Side-chain swaps in a minibinder against 7,8-dihydroneopterin aldolase

The target is 7,8-dihydroneopterin aldolase from Lentisphaerota.

Target sequence: MTDLATTSQPLEWDSITLAGLRCSAHIGCKPEERRLPQALLLTITIYLDTRPAANSDDLAQTVNYSHLSKAVIELVSQSQCQLIETLAAQVAEKCLTDYPPCQAVRVQINKPAGLPNAEGAILSIFRQRTTGKS

Starting binder: SDGEDGVDESLYDEYLRRAKEQMPDISEDTFERLYQYARRARREARRRGERTMEAVFPQLNAIADEKGLSSRDFVRAQTILRVIQLVIEENQ

Computed backbone of the complex, before any changes:
């Protein structure tokens, strides 16, 4: 029996996750909703090849996640977005633009919701550098 | 009355009611506990001469670290801070 699924590749990237980053954001569709800040919880997963850093023991070869967390907190605090989708996209673009080792990123925003029997809703987006561009 | 934290305790039922509008599943016991943390955060900010919600957020964050609050409870406490602030503003 030939397993044709063997042509699919497993995930090739290692990852670093900033889990549950506590952010303060001015967000919402209405100006009155945006006037007072709201807590958002962001989980950011950076996908990269960690072998260069492991081989060199050099911080310059990886994503400095302390620097990233501070940059994200600041970006989010300055936001006046209506939609968490817009905010998440801005955070993802920041990761890809300012952190060259980052090849892809998943940004999750936990927006607490009044859903019965649930802890809330989580938006998850995935963005990556354009591969195959040559 | 407007204590050290600027919170009028006589409006407790209003704070609870409005918090449940945003967090329907919150129990009164959980609300009371997080409400006291929200008040402590406001008190700490005011002791430093700060009354803005932006200044209260770091104080609540410090309490969350100290008490080991879950991420869910941290967000709920911040929601309670917002409710308190909205009610204060509506009574001015």
């Amino acid at each position: 029996m030939t397993d044709l699924a063997t042509t699919s590749q497993p995930l090739e990237w290692d990852s670093i996750t900033l889990a549950g980053l506590r952010c303060s954001a001015h967000i919402g569709c209405k100006p009155e909703e945006r006037r007072l800040p709201q807590a958002l919880l962001l989980t950011i997963t950076i996908y990269l090849d960690t072998r260069p850093a492991a081989n060199s023991d050099d911080l310059a070869q990886t994503v400095n996640y302390s620097h990233l967390s501070k940059a994200v907190i600041e970006l989010v605090s300055q936001s006046q977005c209506q939609l968490i989708e817009t905010l998440a996209a801005q955070v993802a673009e920041k990761c890809l633009t300012d952190y060259p080792p980052c090849q892809a990123v998943r940004v999750q925003i936990n927006k607490p919701a009044g859903l019965p029997n649930a802890e809330g809703a989580i938006l998850s987006i995935f963005r990556q550098r354009t591969t195959g561009k040559s | 009355s407007d204590g050290e934290d600027g919170v009028d305790e006589s409006l407790y039922d209003e704070y609870l009611r409005r918090a449940k509008e945003q967090m329907p599943d919150i129990s009164e016991d959980t609300f009371e506990r997080l409400y006291q943390y929200a008040r402590r955060a406001r008190r700490e900010a005011r002791r430093r001469g700060e009354r803005t919600m932006e200044a209260v957020f770091p104080q609540l964050n410090a309490i969350a670290d100290e008490k080991g609050l879950s991420s869910r409870d941290f967000v709920r406490a911040q929601t309670i801070l917002r409710v308190i602030q909205l009610v204060i503003e509506e009574n001015q």

All structures and binding effects here are computed, and only experiments could confirm them.

In the binder's fourth helix, Arg82 hydrogen-bonds to the backbone of target Leu36 and packs against target Gln38. What follows from swapping arginine 82 to methionine?

Prediction: The variant ranks worse than the starting design. Methionine rests against target Leu36, but its side chain cannot donate a hydrogen bond, which probably explains the loss.

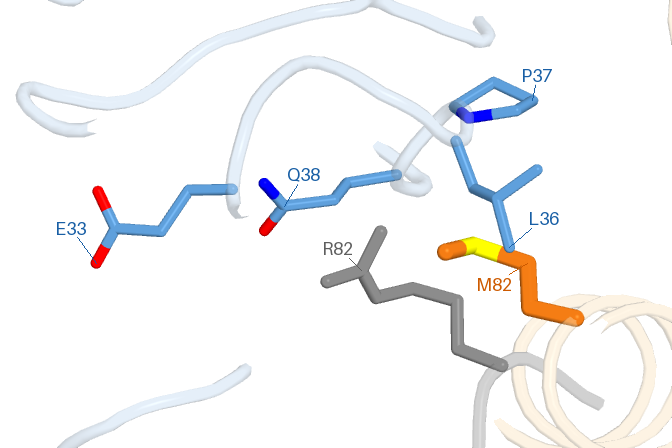
Arginine 82 (gray) to methionine (orange), with target residues including Leu36 and Gln38 in blue. Throughout, dashed lines are the polar contacts of just the one model drawn; the text counts only contacts that most of the models share.

Binder Asp65, in the third helix, forms a salt bridge with target Arg22. How does aspartate 65 to leucine fare?

Prediction: The swap is predicted to be deleterious. Leucine finds no lasting contact, and a new one between binder Gln78 and target Gln38 apparently cannot replace the charge pair.

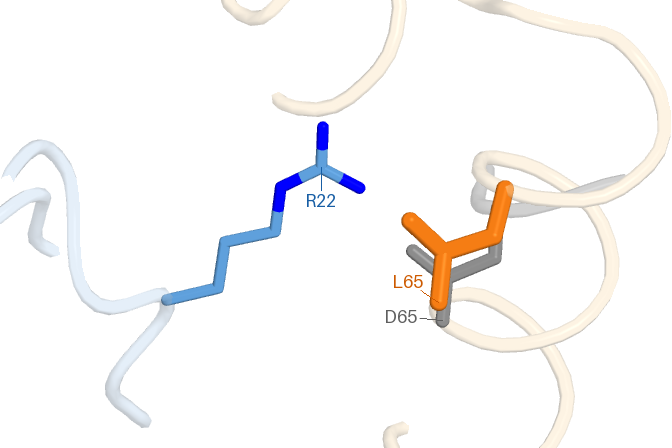
Aspartate 65 to leucine, with target Arg22.

Ser71, in the binder's fourth helix, lies against target Leu41. What does serine 71 to asparagine do?

Prediction: Predicted affinity rises, making this the current lead. Asparagine keeps the Leu41 contact and hydrogen-bonds to the backbone of target Gly20, likely thanks to its longer reach.

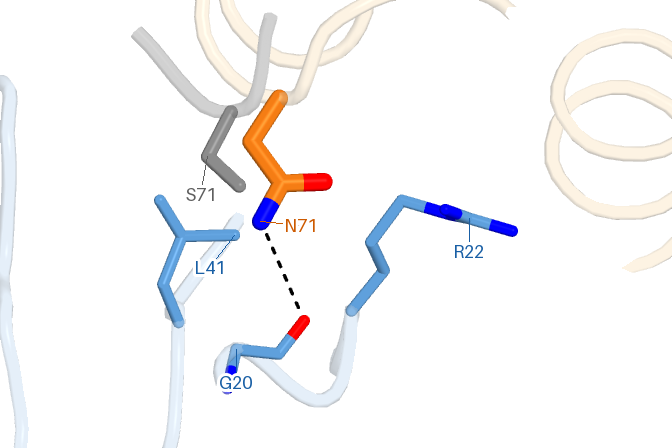
Serine 71 to asparagine, with target Gly20, Arg22 and Leu41.

Binder Asp65 pairs with target Arg22, while binder Arg82 bonds to the backbone of target Leu36 and Pro37. What about aspartate 65 to glutamate together with arginine 82 to lysine?

Prediction: This variant is expected to be a weaker binder than the current lead. Glu65 keeps its salt bridge. Lys82 pairs with target Glu32 and touches Leu36 but loses the backbone bonds, a plausible cause, though neither swap is tested alone.

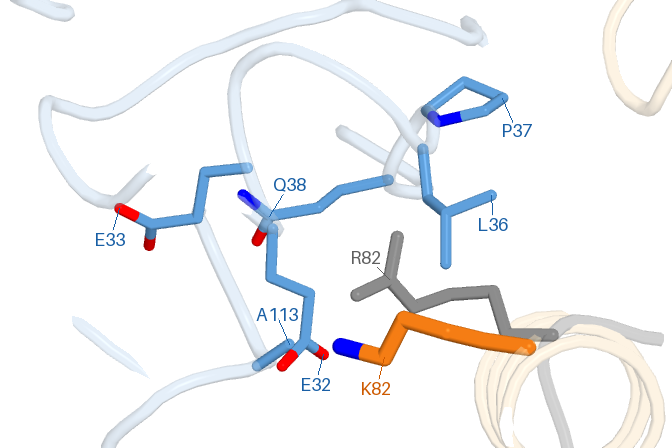
Arginine 82 to lysine, with target residues including Glu32, Leu36 and Pro37.

Ala64, in the binder's third helix, only grazes target Arg22. How does alanine 64 to proline compare?

Prediction: It ranks worse. Proline makes no stable contact, and binder Phe57, Asn61 and Asp65 lose their hold on Arg22, although new contacts appear elsewhere. Proline probably distorts the helix that carries them.

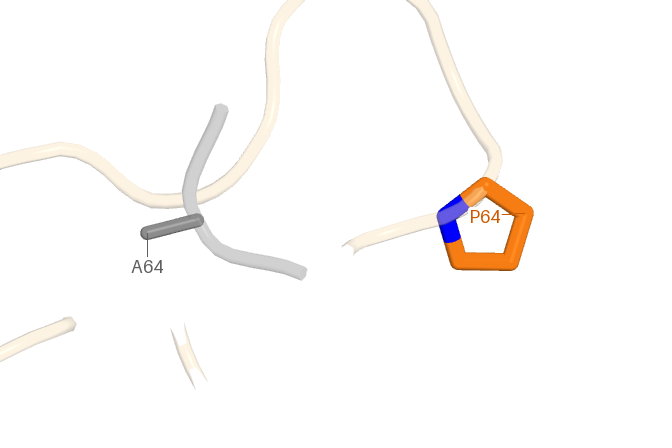
Alanine 64 to proline, with the old binder laid onto the new pose and no target residue near enough to draw.

Phe74, in the binder's fourth helix, packs against target Arg22. What is the effect of phenylalanine 74 to histidine?

Prediction: Predicted affinity falls sharply, and no reliable bound arrangement emerges. A polar ring may suit this spot less than a hydrocarbon side chain does.

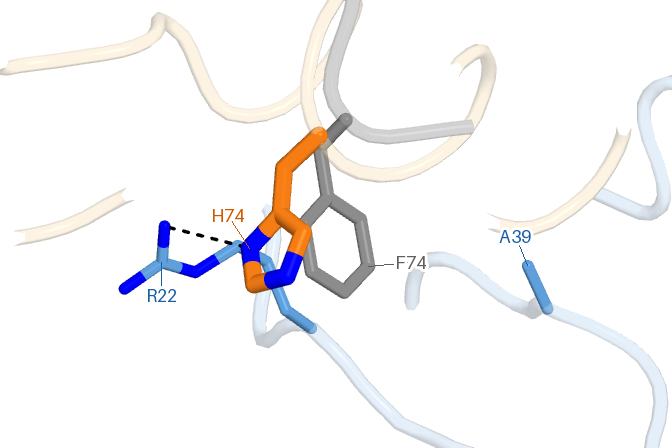
Phenylalanine 74 to histidine, with target Arg22 and Ala39.

Gln78, on the same binder helix, hydrogen-bonds to the backbone of target Pro37 and touches target Ala39. What happens with glutamine 78 to asparagine?

Prediction: The swap is predicted to be neutral, and the current lead stays. The shorter amide still meets Ala39 but gives up the hydrogen bond, suggesting that this bond alone contributes little.

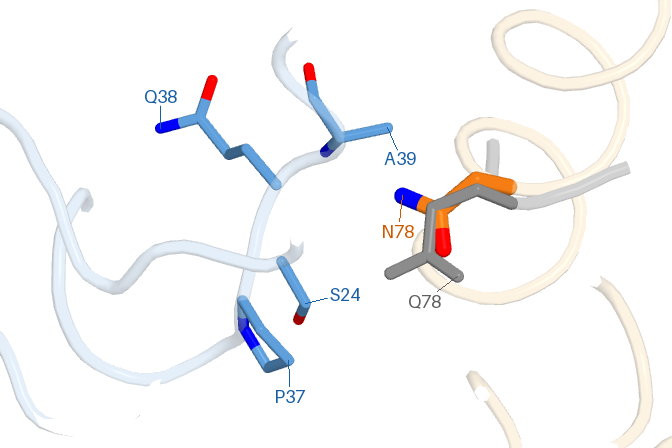
Glutamine 78 to asparagine, with target Pro37, Gln38 and Ala39.

Asn61, in the binder's third helix, hydrogen-bonds to target Arg22, and both it and binder Phe74 pack against that residue. How do asparagine 61 to serine and phenylalanine 74 to valine fare together?

Prediction: The pair is predicted to be beneficial and joins Asn71 in the current lead. Ser61 bonds to Arg22 through both side chain and backbone, while Val74 keeps a nonpolar contact. Smaller neighbors may accommodate the arginine better, but neither swap can be credited separately.

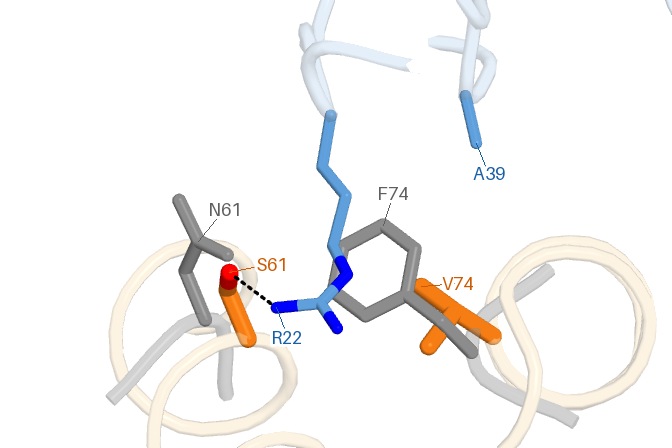
Asparagine 61 to serine and phenylalanine 74 to valine, with target Arg22 and Ala39.

Binder Arg82 bonds to the backbone of target Leu36 and touches Leu36 and Gln38. Further along the fourth helix, Glu89 forms a salt bridge with target Arg35. What of arginine 82 to tyrosine plus glutamate 89 to aspartate?

Prediction: The variant ranks far worse and cannot be placed on the target with confidence. Tyrosine may not reproduce arginine's bonding, and aspartate may fall short of Arg35. Either or both could be responsible.

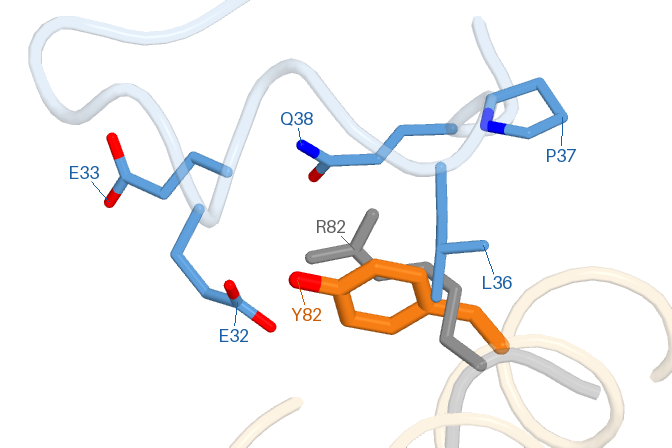
Arginine 82 to tyrosine, with target Leu36, Pro37 and Gln38.

Binder Asp65 still forms its salt bridge with target Arg22. What does aspartate 65 to methionine bring?

Prediction: A much weaker binder is expected, with no dependable model of the complex. As with leucine, removing the negative charge is the likely problem.

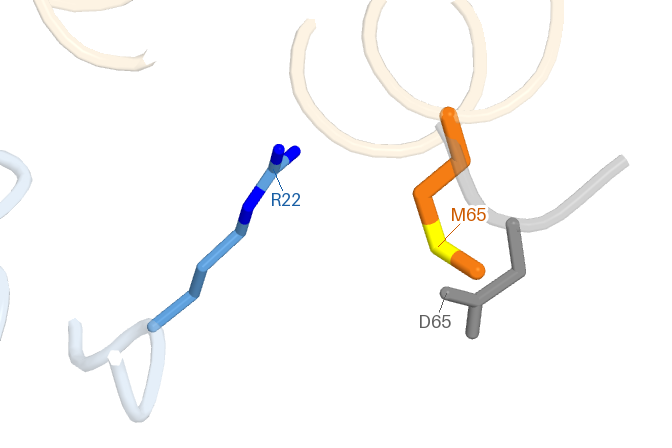
Aspartate 65 to methionine, with target Arg22.

Binder Glu89 pairs with target Arg35. How does glutamate 89 to tryptophan perform?

Prediction: It is predicted to be strongly deleterious. The ring lies against target Arg35 and Leu36, while binder Phe57 shifts from target Arg22 and Cys23 toward Pro37. Bulk seems a poor substitute for this salt bridge.

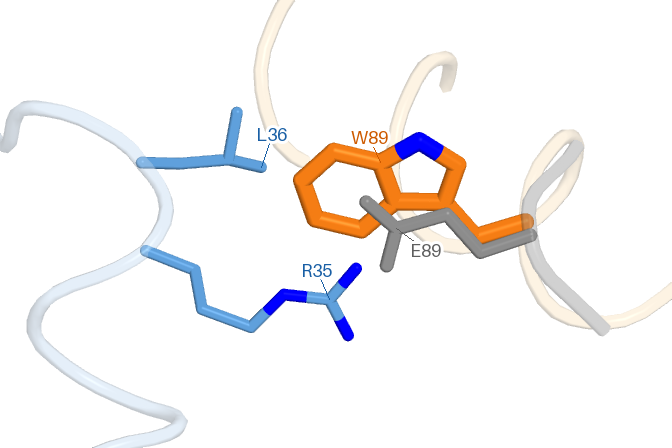
Glutamate 89 to tryptophan, with target Arg35 and Leu36.

Glu54, in the binder's third helix, hydrogen-bonds to His26 in a target loop. What follows from glutamate 54 to threonine?

Prediction: Predicted affinity falls steeply. Threonine merely brushes target Pro37, and binder Phe57 leaves target Arg22, Cys23 and Ala39 for Pro37. Glutamate's reach to His26 may keep this helix aligned.

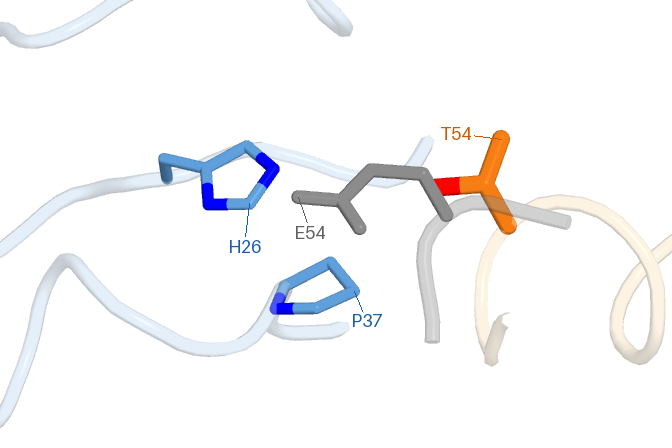
Glutamate 54 to threonine, with target His26 and Pro37.

Binder Ala64 scarcely meets target Arg22, while binder Gln78 bonds to the backbone of target Pro37 and packs against Gln38 and Ala39. What about alanine 64 to glutamine with glutamine 78 to serine?

Prediction: The combination is predicted to bind much worse. Gln64 gains a hydrogen bond to Arg22, but Ser78 hardly reaches Ala39, and binder Phe57 loses target Arg22 and Cys23. Lost packing at 78 or crowding around Arg22 could be the cause.

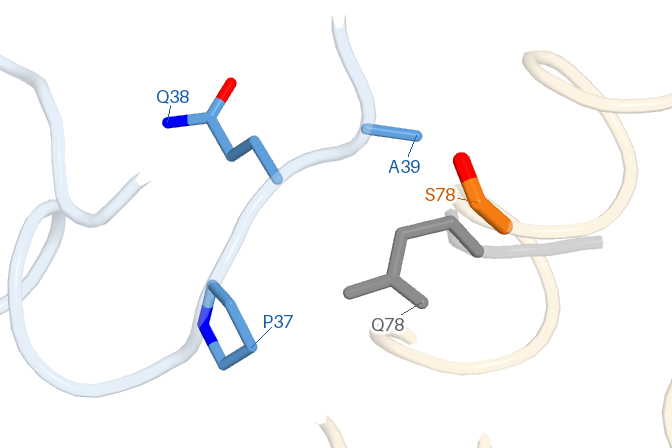
Glutamine 78 to serine, with target Pro37, Gln38 and Ala39.

Val75, in the binder's fourth helix, nestles against target Ala39, Leu41 and Pro112. What is the effect of valine 75 to tyrosine?

Prediction: The variant ranks far worse, and its position on the target is uncertain. Tyrosine is probably too large for this nonpolar patch.

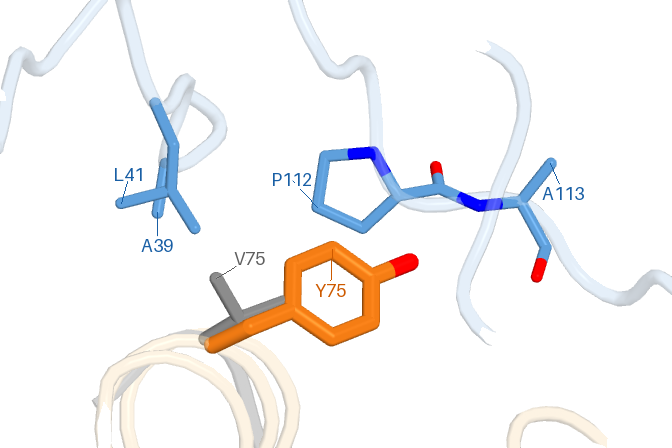
Valine 75 to tyrosine, laid onto the earlier design's pose, with target Ala39, Leu41 and Pro112.

Binder Gln78 bonds to the backbone of target Pro37 and lies along Gln38 and Ala39. How does glutamine 78 to tryptophan compare?

Prediction: This variant is predicted to bind better and becomes the current lead. Tryptophan keeps the backbone bond and packs across target Pro37, Gln38 and Ala39. Its broad ring likely outweighs the packing that binder Met53 and Arg82 lose nearby.

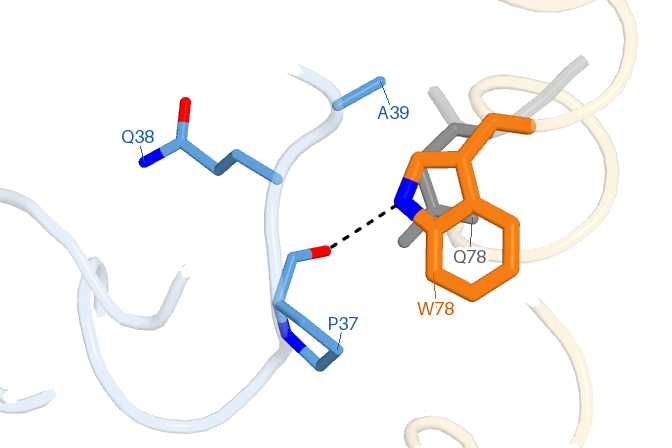
Glutamine 78 to tryptophan, with target Pro37, Gln38 and Ala39.

Binder Ser61 hydrogen-bonds to target Arg22 through its side chain and backbone. What does serine 61 to aspartate do?

Prediction: The swap is predicted to be highly deleterious. A salt bridge to Arg22 replaces serine's bonds, but binder Phe57 loses target Arg22, Cys23 and Ala39. The added charge may pull the arginine out of a favorable arrangement.

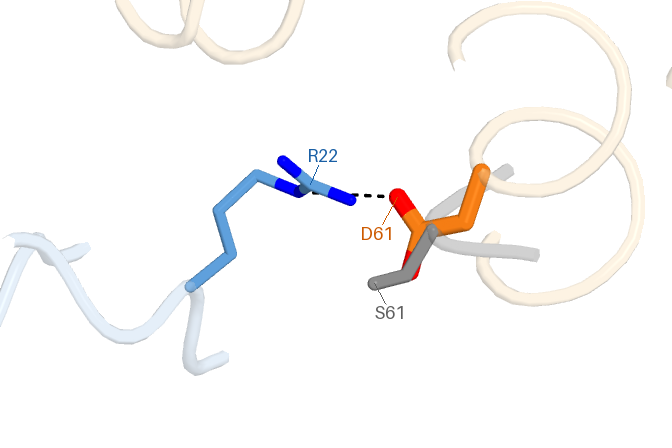
Serine 61 to aspartate, with target Arg22.

Phe57, in the binder's third helix, covers target Arg22, Cys23, Ser24 and Ala39. Binder Asn71 bonds to target Arg22 and the Gly20 backbone and touches Leu41. How do phenylalanine 57 to valine and asparagine 71 to tryptophan fare together?

Prediction: They rank far worse, yielding no trustworthy complex. Valine may leave a gap and tryptophan may crowd the target's strands, but their effects cannot be separated.

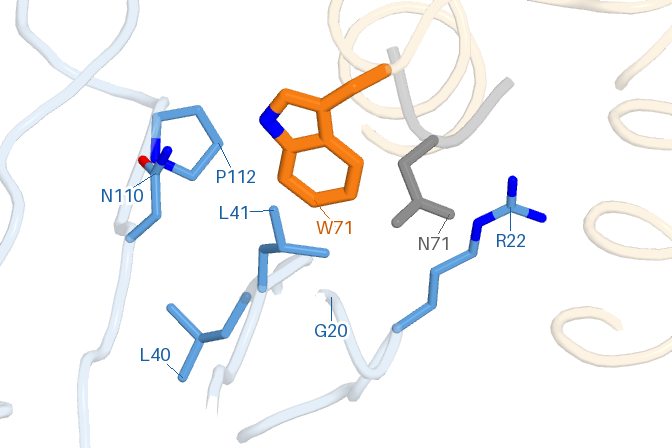
Asparagine 71 to tryptophan, with target residues including Gly20, Arg22 and Leu41.

The best design overall carries Ser61, Asn71, Val74 and Trp78. It ranks far better than the start, and its interface is modelled with confidence.

Final binder: SDGEDGVDESLYDEYLRRAKEQMPDISEDTFERLYQYARRARREARRRGERTMEAVFPQLSAIADEKGLSNRDVVRAWTILRVIQLVIEENQ

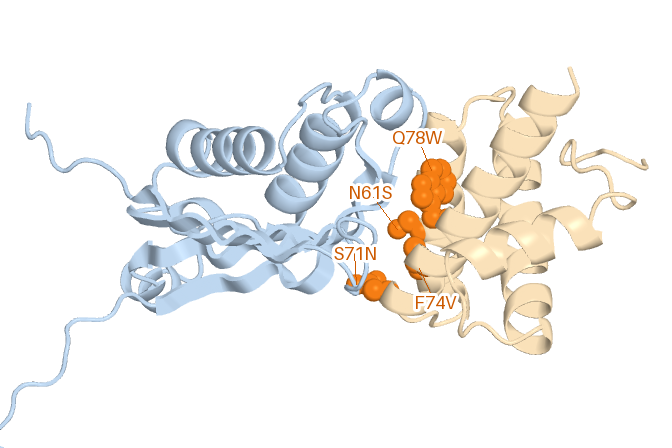
The final complex, with the target pale blue, the binder pale orange and the changed side chains as orange spheres.

Around target Arg22, the predictions favor binder Asp65 for charge, Asn71 for hydrogen bonds that extend to target Gly20, and compact Ser61 and Val74, supported as a pair. Binder Phe57 lies across this strand, and its displacement accompanies several large losses. Target Pro37 through Ala39 suits a broad, hydrogen-bonding ring at binder position 78, while target Leu41 and Pro112 suit a small nonpolar residue at 75. Long polar side chains are favored on the binder's flanks: Glu54 for target His26, Arg82 for the Leu36 and Pro37 backbone, and Glu89 for Arg35.

The predictions argue against nonpolar replacements at binder positions 65, 82 and 89, and against Thr54, Asp61, Pro64, His74 and Tyr75. A new salt bridge or extra packing does not appear to help when it displaces the contacts around it.